A nanobody against YoeB, variant by variant

The target was the putative mRNA interferase YoeB from Longimicrobium: MEKKPGRTRSGEDAAESPVIDRALIEKRFRMDLLFWISTEPRTALRILKLVEEVIRTPFHGQGKPEALRHDQRGVWARRITEEHRLTYYFVSRQICFAAARYHYR

The starting binder was a nanobody of 120 residues: QVQLQESGGGLVQPGGSLRLSCAASGLTSSDYLMSWYRQAPGKERELVATTDVDSGFTQYADSVKGRFTISRDNAKNTVSLQMNSLKPEDTAVYYCNLFLLRGSRLYFYWGQGTQVTVSS

Predicted complex (target, then binder):
């Protein structure tokens, strides 16, 4: 699987761990994630699972990936629970996570 | 930069146990989560267990609850995964992962992976 882009099987050099996945975050996302870590660890775990998956495959996977419309065109959502959504969008080939609590605000 | 090295994988019979270890090196703060992920052939990578460095918060995937225990070594940036009552379904490459938030970014750092095979 090329999901770990820094590691190749042709490279037998393991001196450094070159695989780093990264994304941008808004302040709202940081606050939402910290809220879940402190109040509902099961939800925090699901958010981490979804974030990892979004970085790897932004348009397919768990949580019913959905492109939002109208005022939120360009924003994607994944279902955390019935009440809560993980939202993200793209800036210069990078993913930016916007929120991880409530339906869109 | 941050590097992660796993160890402790191997071949074990069903019902057996293994202990995985992951050592982190490089620039660190106390604002990170360490996790174990696994990936079986032909399957998607899945989150197995997570621990918070500061609070001792831990969480497990439902499929491993009661059988796996994540723990942290106080003296080092090292986490372990004690895996008991192993099943053939636990066969996978296990990856250590470090998640952190820094400024306006998030990062996942990945180890090289260690093979766990439950067979016979």
């Amino acid at each position: 699987m090329e999901k770990k882009p820094g590691r190749t099987r042709s490279g037998e050099d393991a001196a450094e761990s070159p695989v780093i996945d990264r994304a941008l975050i808004e302040k709202r996302f940081r606050m939402d994630l910290l809220f879940w870590i402190s109040t509902e660890p099961r939800t925090a775990l699901r958010i981490l699972k979804l974030v990892e998956e979004v970085i790897r495959t932004p348009f397919h996977g768990q949580g019913k990936p959905e492109a939002l419309r109208h005022d939120q065109r360009g924003v994607w959502a994944r279902r955390i629970t019935e009440e809560h959504r993980l939202t993200y969008y793209f800036v210069s080939r990078q993913i930016c996570f916007a929120a991880a609590r409530y339906h869109y605000r | 930069q941050v590097q992660l090295q796993e160890s402790g994988g191997g071949l074990v019979q069903p019902g057996g146990s293994l202990r995985l270890s992951c050592a982190a090196s490089g620039l660190t703060s106390s604002d990170y989560l360490m996790s174990w992920y696994r990936q079986a052939p032909g399957k998607e990578r899945e989150l197995v267990a997570t621990t918070d460095v500061d609070s001792g918060f831990t969480q497990y995937a439902d499929s491993v609850k009661g059988r796996f225990t994540i723990s942290r070594d106080n003296a080092k940036n090292t986490v372990s995964l004690q895996m008991n009552s192993l099943k053939p379904e636990d066969t996978a490459v296990y990856y250590c992962n470090l998640f952190l938030l820094r400024g306006s970014r998030l990062y996942f750092y990945w180890g090289q992976g260690t093979q766990v095979t439950v067979s016979s």

In the starting model, the binder's CDR3 paired backbone to backbone with the target's strand from Val19 to Ile25. Side chains from the CDRs and framework also met the target's helices, around Arg30 to Leu33 and Pro41 to Arg56. Numbering is sequential along each chain, not by an antibody scheme. All structures and binding effects here were computed rather than measured, and could be mistaken. Each variant was made from the current lead, initially the starting nanobody, and every substitution was in the binder.

1. Leucine 33 went to valine, tyrosine 107 to phenylalanine and tyrosine 109 to arginine. The old residues touched the target's Leu48, Arg22 and Ile20, respectively. This variant was predicted to be a much weaker binder than the current lead. No reliable complex emerged. Arginine may have been a poor cover for the hydrophobic Ile20, but the three effects could not be separated.

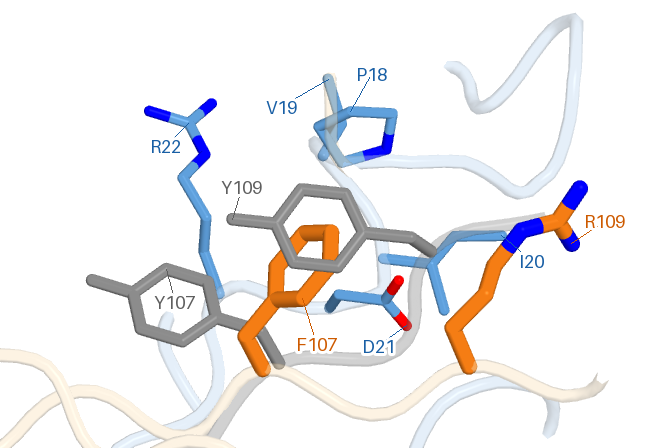
Tyr107 to Phe and Tyr109 to Arg beside target Pro18 to Arg22, with old side chains gray, new ones orange and target residues blue. Each close-up shows one of several predicted models, with close polar atoms joined by dashes; the text counts only contacts that most of the models share.

2. Leucine 33, on the target's Leu48, became phenylalanine, and leucine 106 became proline. Leu106 had made a backbone hydrogen bond with target Ala23 and nestled among Ala23, Ile25, Phe29, Val51 and Phe97. In this variant, the predicted association was far weaker than in the lead. The binder could not be placed with confidence. Proline lacks an amide hydrogen and restricts the backbone, so it plausibly spoiled the strand pairing, though Phe33 may have contributed.

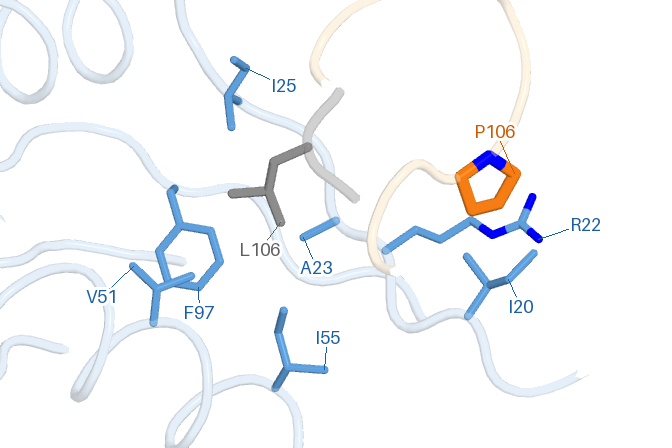
Leu106 to Pro, laid onto the earlier pose, near target Ala23, Ile25, Val51 and Phe97.

3. Leucine 101, which lay against the target's Ile25, Arg30 and Leu33, was changed to phenylalanine. My read of the prediction was a large loss in affinity. The ring kept those neighbours and some contacts formed elsewhere, but binder Leu106 lost target Ile25 and Phe29, and binder Phe99 lost target Leu33. A bulky, rigid ring here probably disturbed the packing around it.

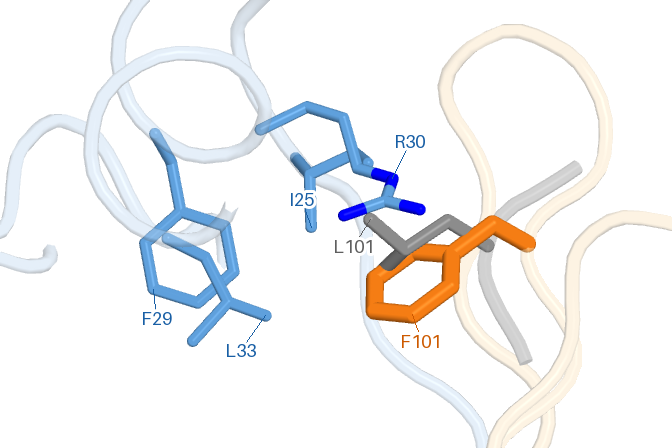
Leu101 to Phe among target Ile25, Phe29, Arg30 and Leu33.

4. Serine 104 became asparagine and tyrosine 109 became arginine, at positions that had paired with the backbone of target Ile25 and covered target Ile20. What this did to predicted binding was weaken it sharply. The pose shifted, Asn104 no longer made the backbone bond, and Arg109 found no steady partner. The salt bridges from binder Glu44 and Arg45 to target Arg56 and Glu52 also went. Either substitution could have loosened the pairing along the strand.

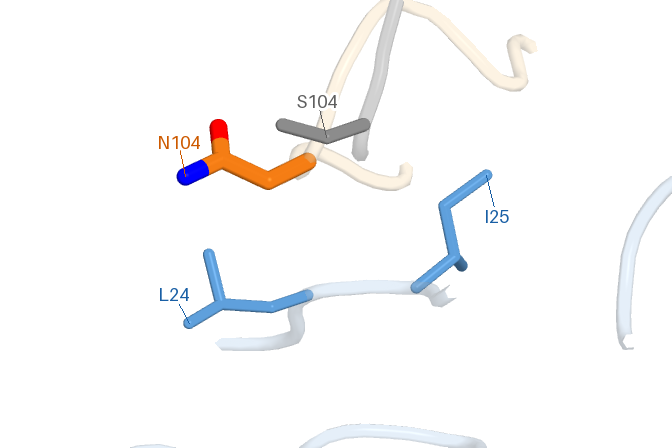
Ser104 to Asn beside target Leu24 and Ile25.

5. Serine 104 went to arginine and leucine 106 to proline. These residues had bonded to the backbone of the target's Ile25 and Ala23, with Leu106 also filling the hydrophobic pocket. Following these substitutions, the modelled complex showed severely impaired binding. There was no trustworthy pose to inspect. Proline 106 was shared with variant 2, which made it the likelier cause, although it was never tested alone.

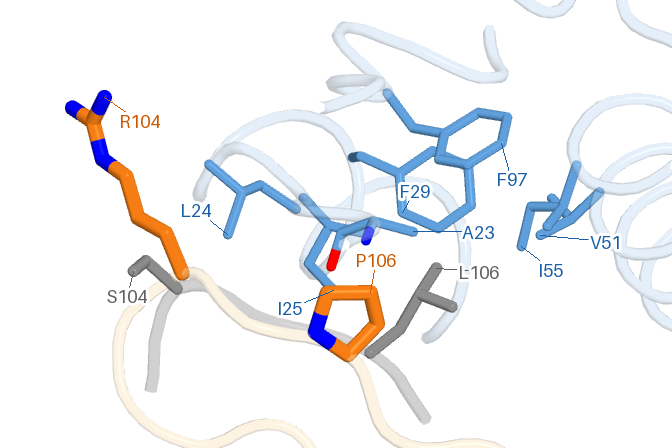
Leu106 to Pro and Ser104 to Arg near target Ala23, Leu24, Ile25 and Phe29.

6. Threonine 50 became aspartate, and tyrosine 107 and phenylalanine 108 each became methionine. Thr50 had grazed target Leu45 and Leu48, and Tyr107 had rested on target Arg22. Phe108 had paired with the backbone of target Asp21 while contacting Val51, Glu52 and Ile55. The set amounted to a major downgrade in predicted binding. No convincing arrangement was found. A charge beside the target's leucines and the loss of the ring at 108 were both possible explanations.

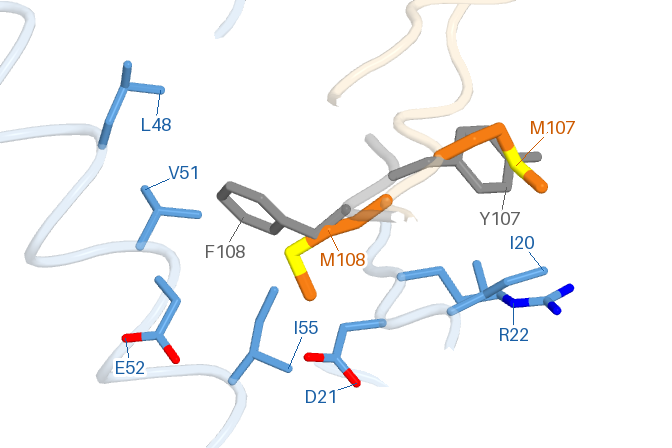
Phe108 to Met and Tyr107 to Met, laid onto the earlier pose, near target Arg22, Val51, Glu52 and Ile55.

7. Glutamine 59, against the target's Pro41, Arg42 and Leu45, became methionine. Phenylalanine 108, against its Val51, Glu52 and Ile55, became histidine. As a variant of the lead, this was computed to be a much weaker binder. Met59 kept the old contacts. His108 kept the backbone bond and touched target Asp21 and Glu52, but left Val51 and Ile55, while binder Leu106 lost target Phe97. The smaller, polar ring seemed a poor match for this hydrophobic patch.

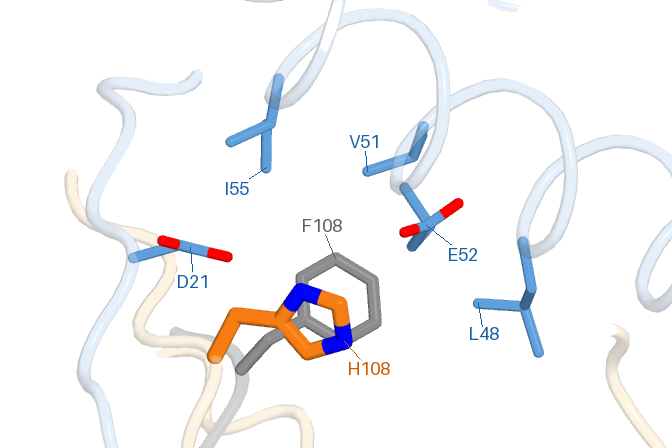
Phe108 to His near target Asp21, Val51, Glu52 and Ile55.

8. Phenylalanine 57, on the target's Pro41, went to glutamate, and phenylalanine 108, on its Val51, Glu52 and Ile55, went to aspartate. Here the predicted hold on the target was far weaker than the lead's. The model offered no dependable pose. Both substitutions put charge where rings had covered nonpolar surface, and Asp108 may also have been repelled by target Asp21 and Glu52.

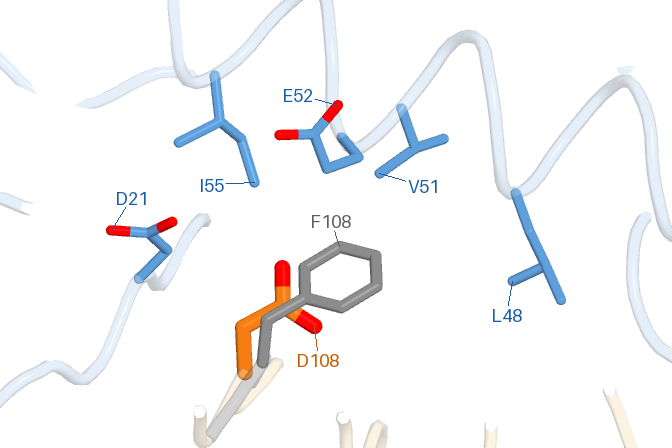
Phe108 to Asp, laid onto the earlier pose, near target Asp21, Val51, Glu52 and Ile55.

9. Serine 104 became glycine, arginine 105 glutamine and tyrosine 107 threonine. Ser104 had paired with target Ile25, Arg105 had touched target Leu24 and hydrogen-bonded to Gln94, and Tyr107 had lain on target Arg22. I read the prediction as a gain in affinity, and this variant became the current lead. Gly104 kept the backbone bond, Gln105 only brushed the strand, Thr107 stayed on Arg22, and binder Phe108 gained contact with target Asp21. Glycine may have eased the loop's turn, and threonine suits strands, but no substitution could be credited separately.

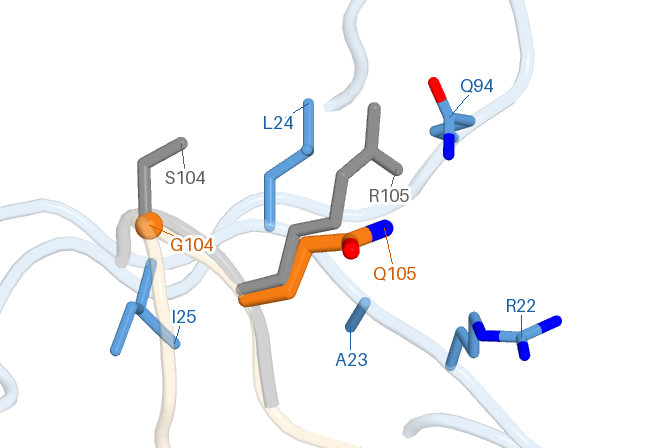
Arg105 to Gln and Ser104 to Gly beside target Arg22 to Ile25 and Gln94.

10. Aspartate 54, which had no steady target contact, went to glycine. Leucine 101, touching only target Arg30 in this lead, went to methionine. The predicted effect was to strengthen binding, and both were carried into the new lead. Gly54 made no lasting contact either. Met101 reached the target's Ile25, Phe29, Arg30, Leu33 and Leu34, with a backbone hydrogen bond involving Arg30. Its flexible, unbranched chain probably fitted where phenylalanine had not, though Gly54 may have helped indirectly.

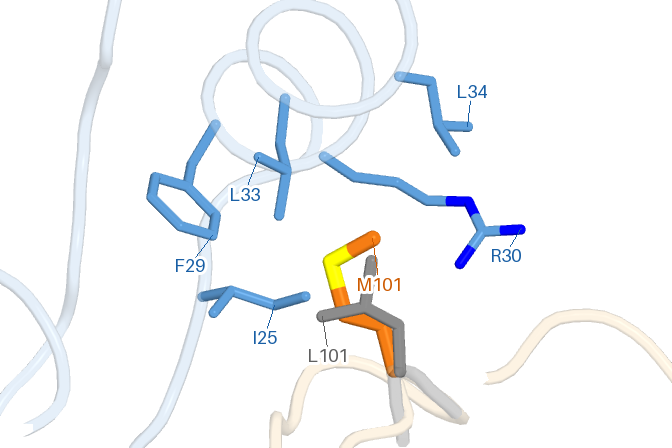
Leu101 to Met among target Ile25, Phe29, Arg30, Leu33 and Leu34.

11. Methionine 101, in the patch around target Phe29 and Leu33, became aspartate. Glycine 104, paired with target Ile25, became phenylalanine, and threonine 107, on target Arg22, became histidine. Afterwards the complex showed greatly impaired predicted binding. Phe104 and His107 kept their predecessors' contacts, while Asp101 traded all its packing for a salt bridge with target Arg30. Binder Leu106 also lost target Ala23 and Val51. The ion pair apparently did not repay the lost burial, though the other substitutions may have cost something too.

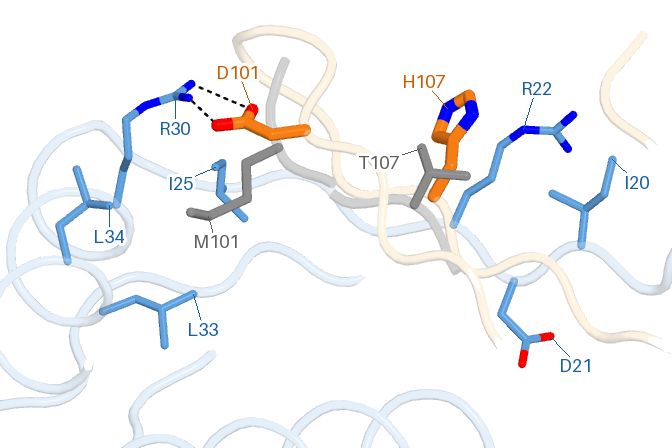
Met101 to Asp and Thr107 to His near target Arg22, Ile25, Arg30 and Leu33.

12. Threonine 107, on the target's Arg22, and phenylalanine 108, on its Asp21, Val51, Glu52 and Ile55, each went to valine. The pair was a steep downgrade to modelled binding. Val107 still touched Arg22, but Val108 retained only the backbone bond to Asp21. Valine was probably too short to reach the helix, which suggested that strand pairing alone was not enough at 108.

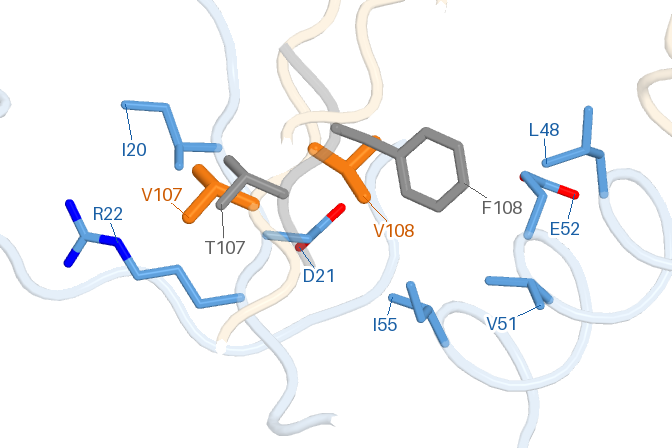
Phe108 to Val and Thr107 to Val near target Asp21, Arg22, Val51 and Ile55.

13. Glutamine 105, which only skimmed the target's Arg22 to Ile25 and Gln94, was changed to methionine. This variant was predicted to bind about as well as the lead, which kept Gln105. Methionine settled against target Arg22, Ala23 and Leu24. That the added contact brought no clear benefit suggested that this side chain mattered little.

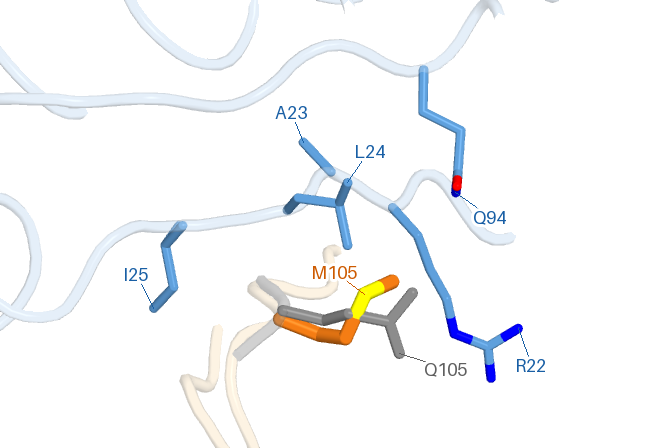
Gln105 to Met beside target Arg22, Ala23 and Leu24.

14. Leucine 33 became arginine, and phenylalanines 57 and 99 each became tyrosine. Binder Leu33 had touched target Ile37 and Leu48, Phe57 target Ile37 and Pro41, and Phe99 target Leu33 and Leu48. The computed association was far weaker in this variant than in the lead. No credible placement was obtained. Every substitution brought a charge or hydroxyl to a largely nonpolar surface, which was probably costly, but their shares were unknown.

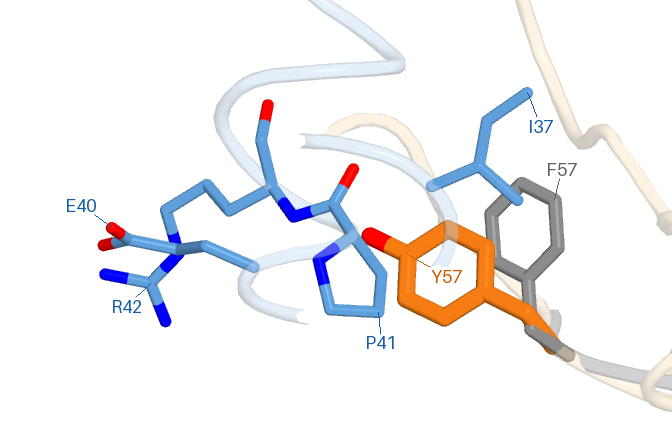
Phe57 to Tyr, laid onto the earlier pose, near target Ile37, Glu40, Pro41 and Arg42.

15. Leucine 33, against the target's Ile37 and Leu48, went to isoleucine. I took the prediction to mean no real difference in affinity, and the lead kept leucine. Ile33 held on to Leu48 but not Ile37. An aliphatic side chain of the same size seemed sufficient here.

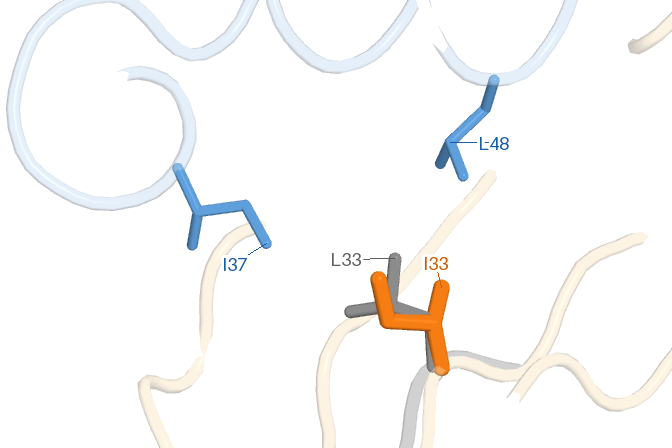
Binder Leu33 to Ile near target Ile37 and Leu48.

16. Phenylalanine 57, lying on the target's Ile37 and Pro41, became glutamine. What this did to predicted binding was weaken it, and the lead stood. Gln57 made only glancing contact with target Ile37, Ser38 and Pro41. Made alone, this substitution suggested that the ring's broad nonpolar face was useful on that surface.

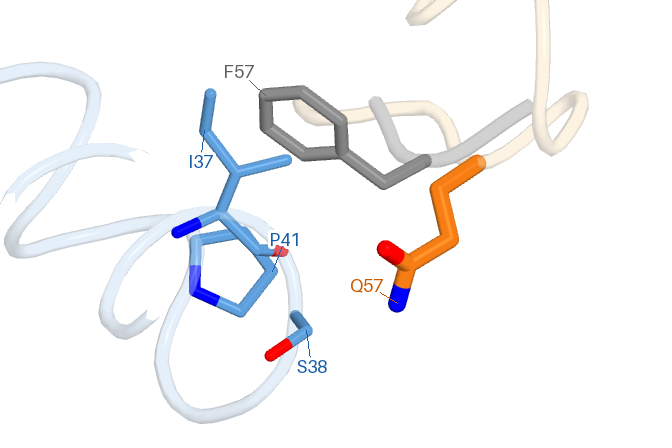
Phe57 to Gln near target Ile37, Ser38 and Pro41.

17. Phenylalanine 99, on target Leu33 and Leu48, became isoleucine. Methionine 101, among target Ile25, Phe29, Arg30, Leu33 and Leu34, became lysine. Following this pair, modelled binding was badly impaired. The complex could not be modelled reliably. Lysine would have brought a positive charge into a hydrophobic patch beside Arg30, and the smaller Ile99 may have left a gap.

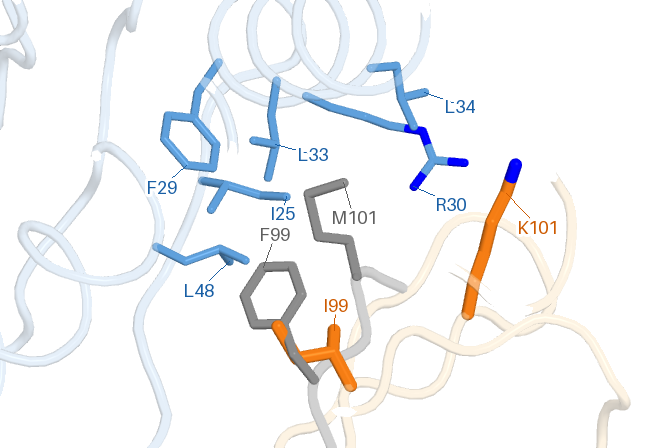
Met101 to Lys and Phe99 to Ile, laid onto the earlier pose, near target Phe29, Arg30, Leu33 and Leu48.

18. Serine 55, a CDR2 residue without steady target contact, went to glycine. This counted as an upgrade to predicted binding and gave a new lead. Gly55 also stayed clear of the target, but nearby binder Phe57 gained target Ala44 and Leu48, while binder Gln59 lost target Arg42. The effect was presumably indirect, with a more pliable turn letting the ring settle further onto the helix.

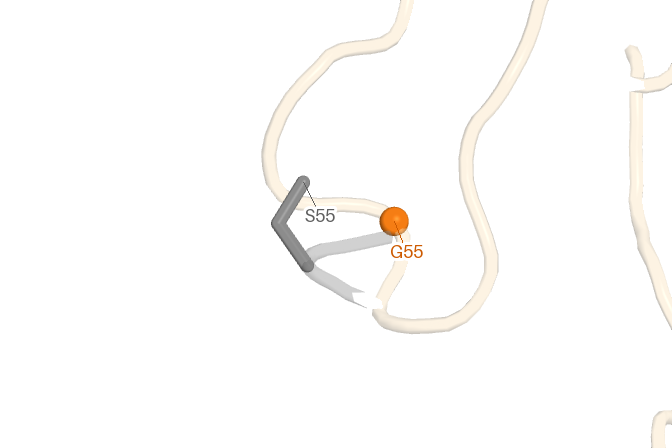
Ser55 to Gly, with the old binder laid onto the new pose and no target residue close enough to be drawn.

19. Glutamine 59, on the target's Pro41 and Leu45, became lysine. Phenylalanine 108, on its Asp21, Val51, Glu52 and Ile55, became leucine. This variant was predicted to be about as effective a binder as the lead, and neither substitution was retained. Lys59 kept the same partners. Leu108 kept the backbone bond and still reached Glu52 and Ile55, though not Val51. Leucine seemed large and nonpolar enough to stand in for the ring, at least alongside Lys59.

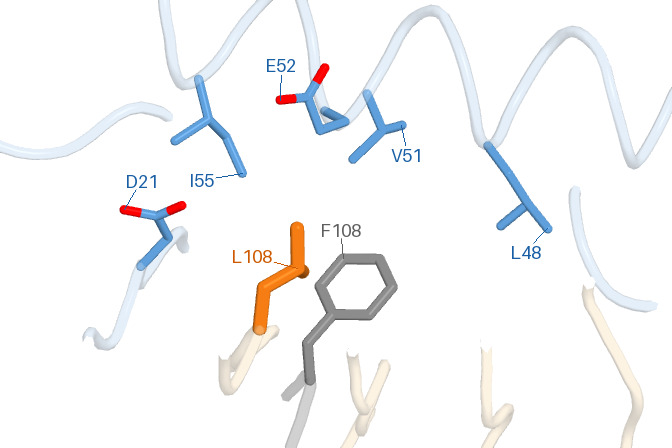
Phe108 to Leu near target Asp21, Val51, Glu52 and Ile55.

The best design overall was variant 18: QVQLQESGGGLVQPGGSLRLSCAASGLTSSDYLMSWYRQAPGKERELVATTDVGGGFTQYADSVKGRFTISRDNAKNTVSLQMNSLKPEDTAVYYCNLFLMRGGQLTFYWGQGTQVTVSS

It carried Gly54, Gly55, Met101, Gly104, Gln105 and Thr107. It was predicted to bind far better than the starting nanobody, with a confidently modelled interface.

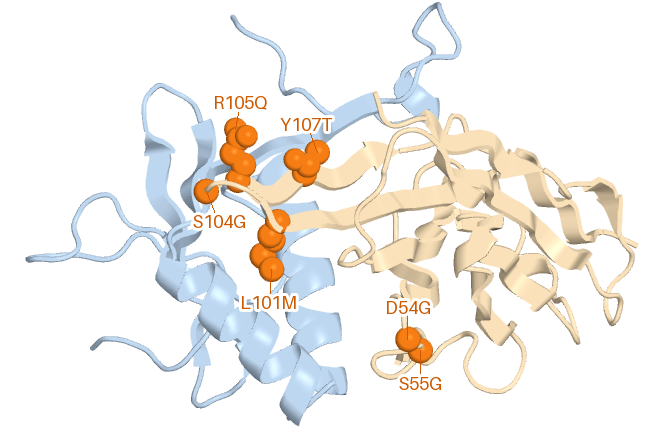
The whole final complex, with the target pale blue, the binder pale orange and side chains that differ from the start as orange spheres.

The predictions favored a binder that paired with the target's strand, through the backbones of binder Gly104, Leu106, Phe108 and Trp110, while laying hydrophobic side chains against its helices. Leucine at 106 filled the pocket by target Phe29 and Phe97. Position 108 appeared to need a large nonpolar residue reaching target Ile55, either phenylalanine or perhaps leucine. At 101, flexible methionine suited the patch from target Ile25 to Leu34.

On the neighbouring helical surface, the models favored phenylalanine at binder position 57 and leucine or isoleucine at 33, and they retained Phe99. Glycines at 54 and 55 accompanied predicted gains without steady contacts of their own, and position 105 accepted glutamine or methionine. Binder Tyr109 stayed on target Ile20, and binder Glu44, Arg45 and Asp62 supplied salt bridges to the target.

The predictions argued against phenylalanine at 101 and glutamine at 57. Less directly, because these came in combinations, they disfavored proline at 106, charge at 101 or 109, and short or polar residues at 108.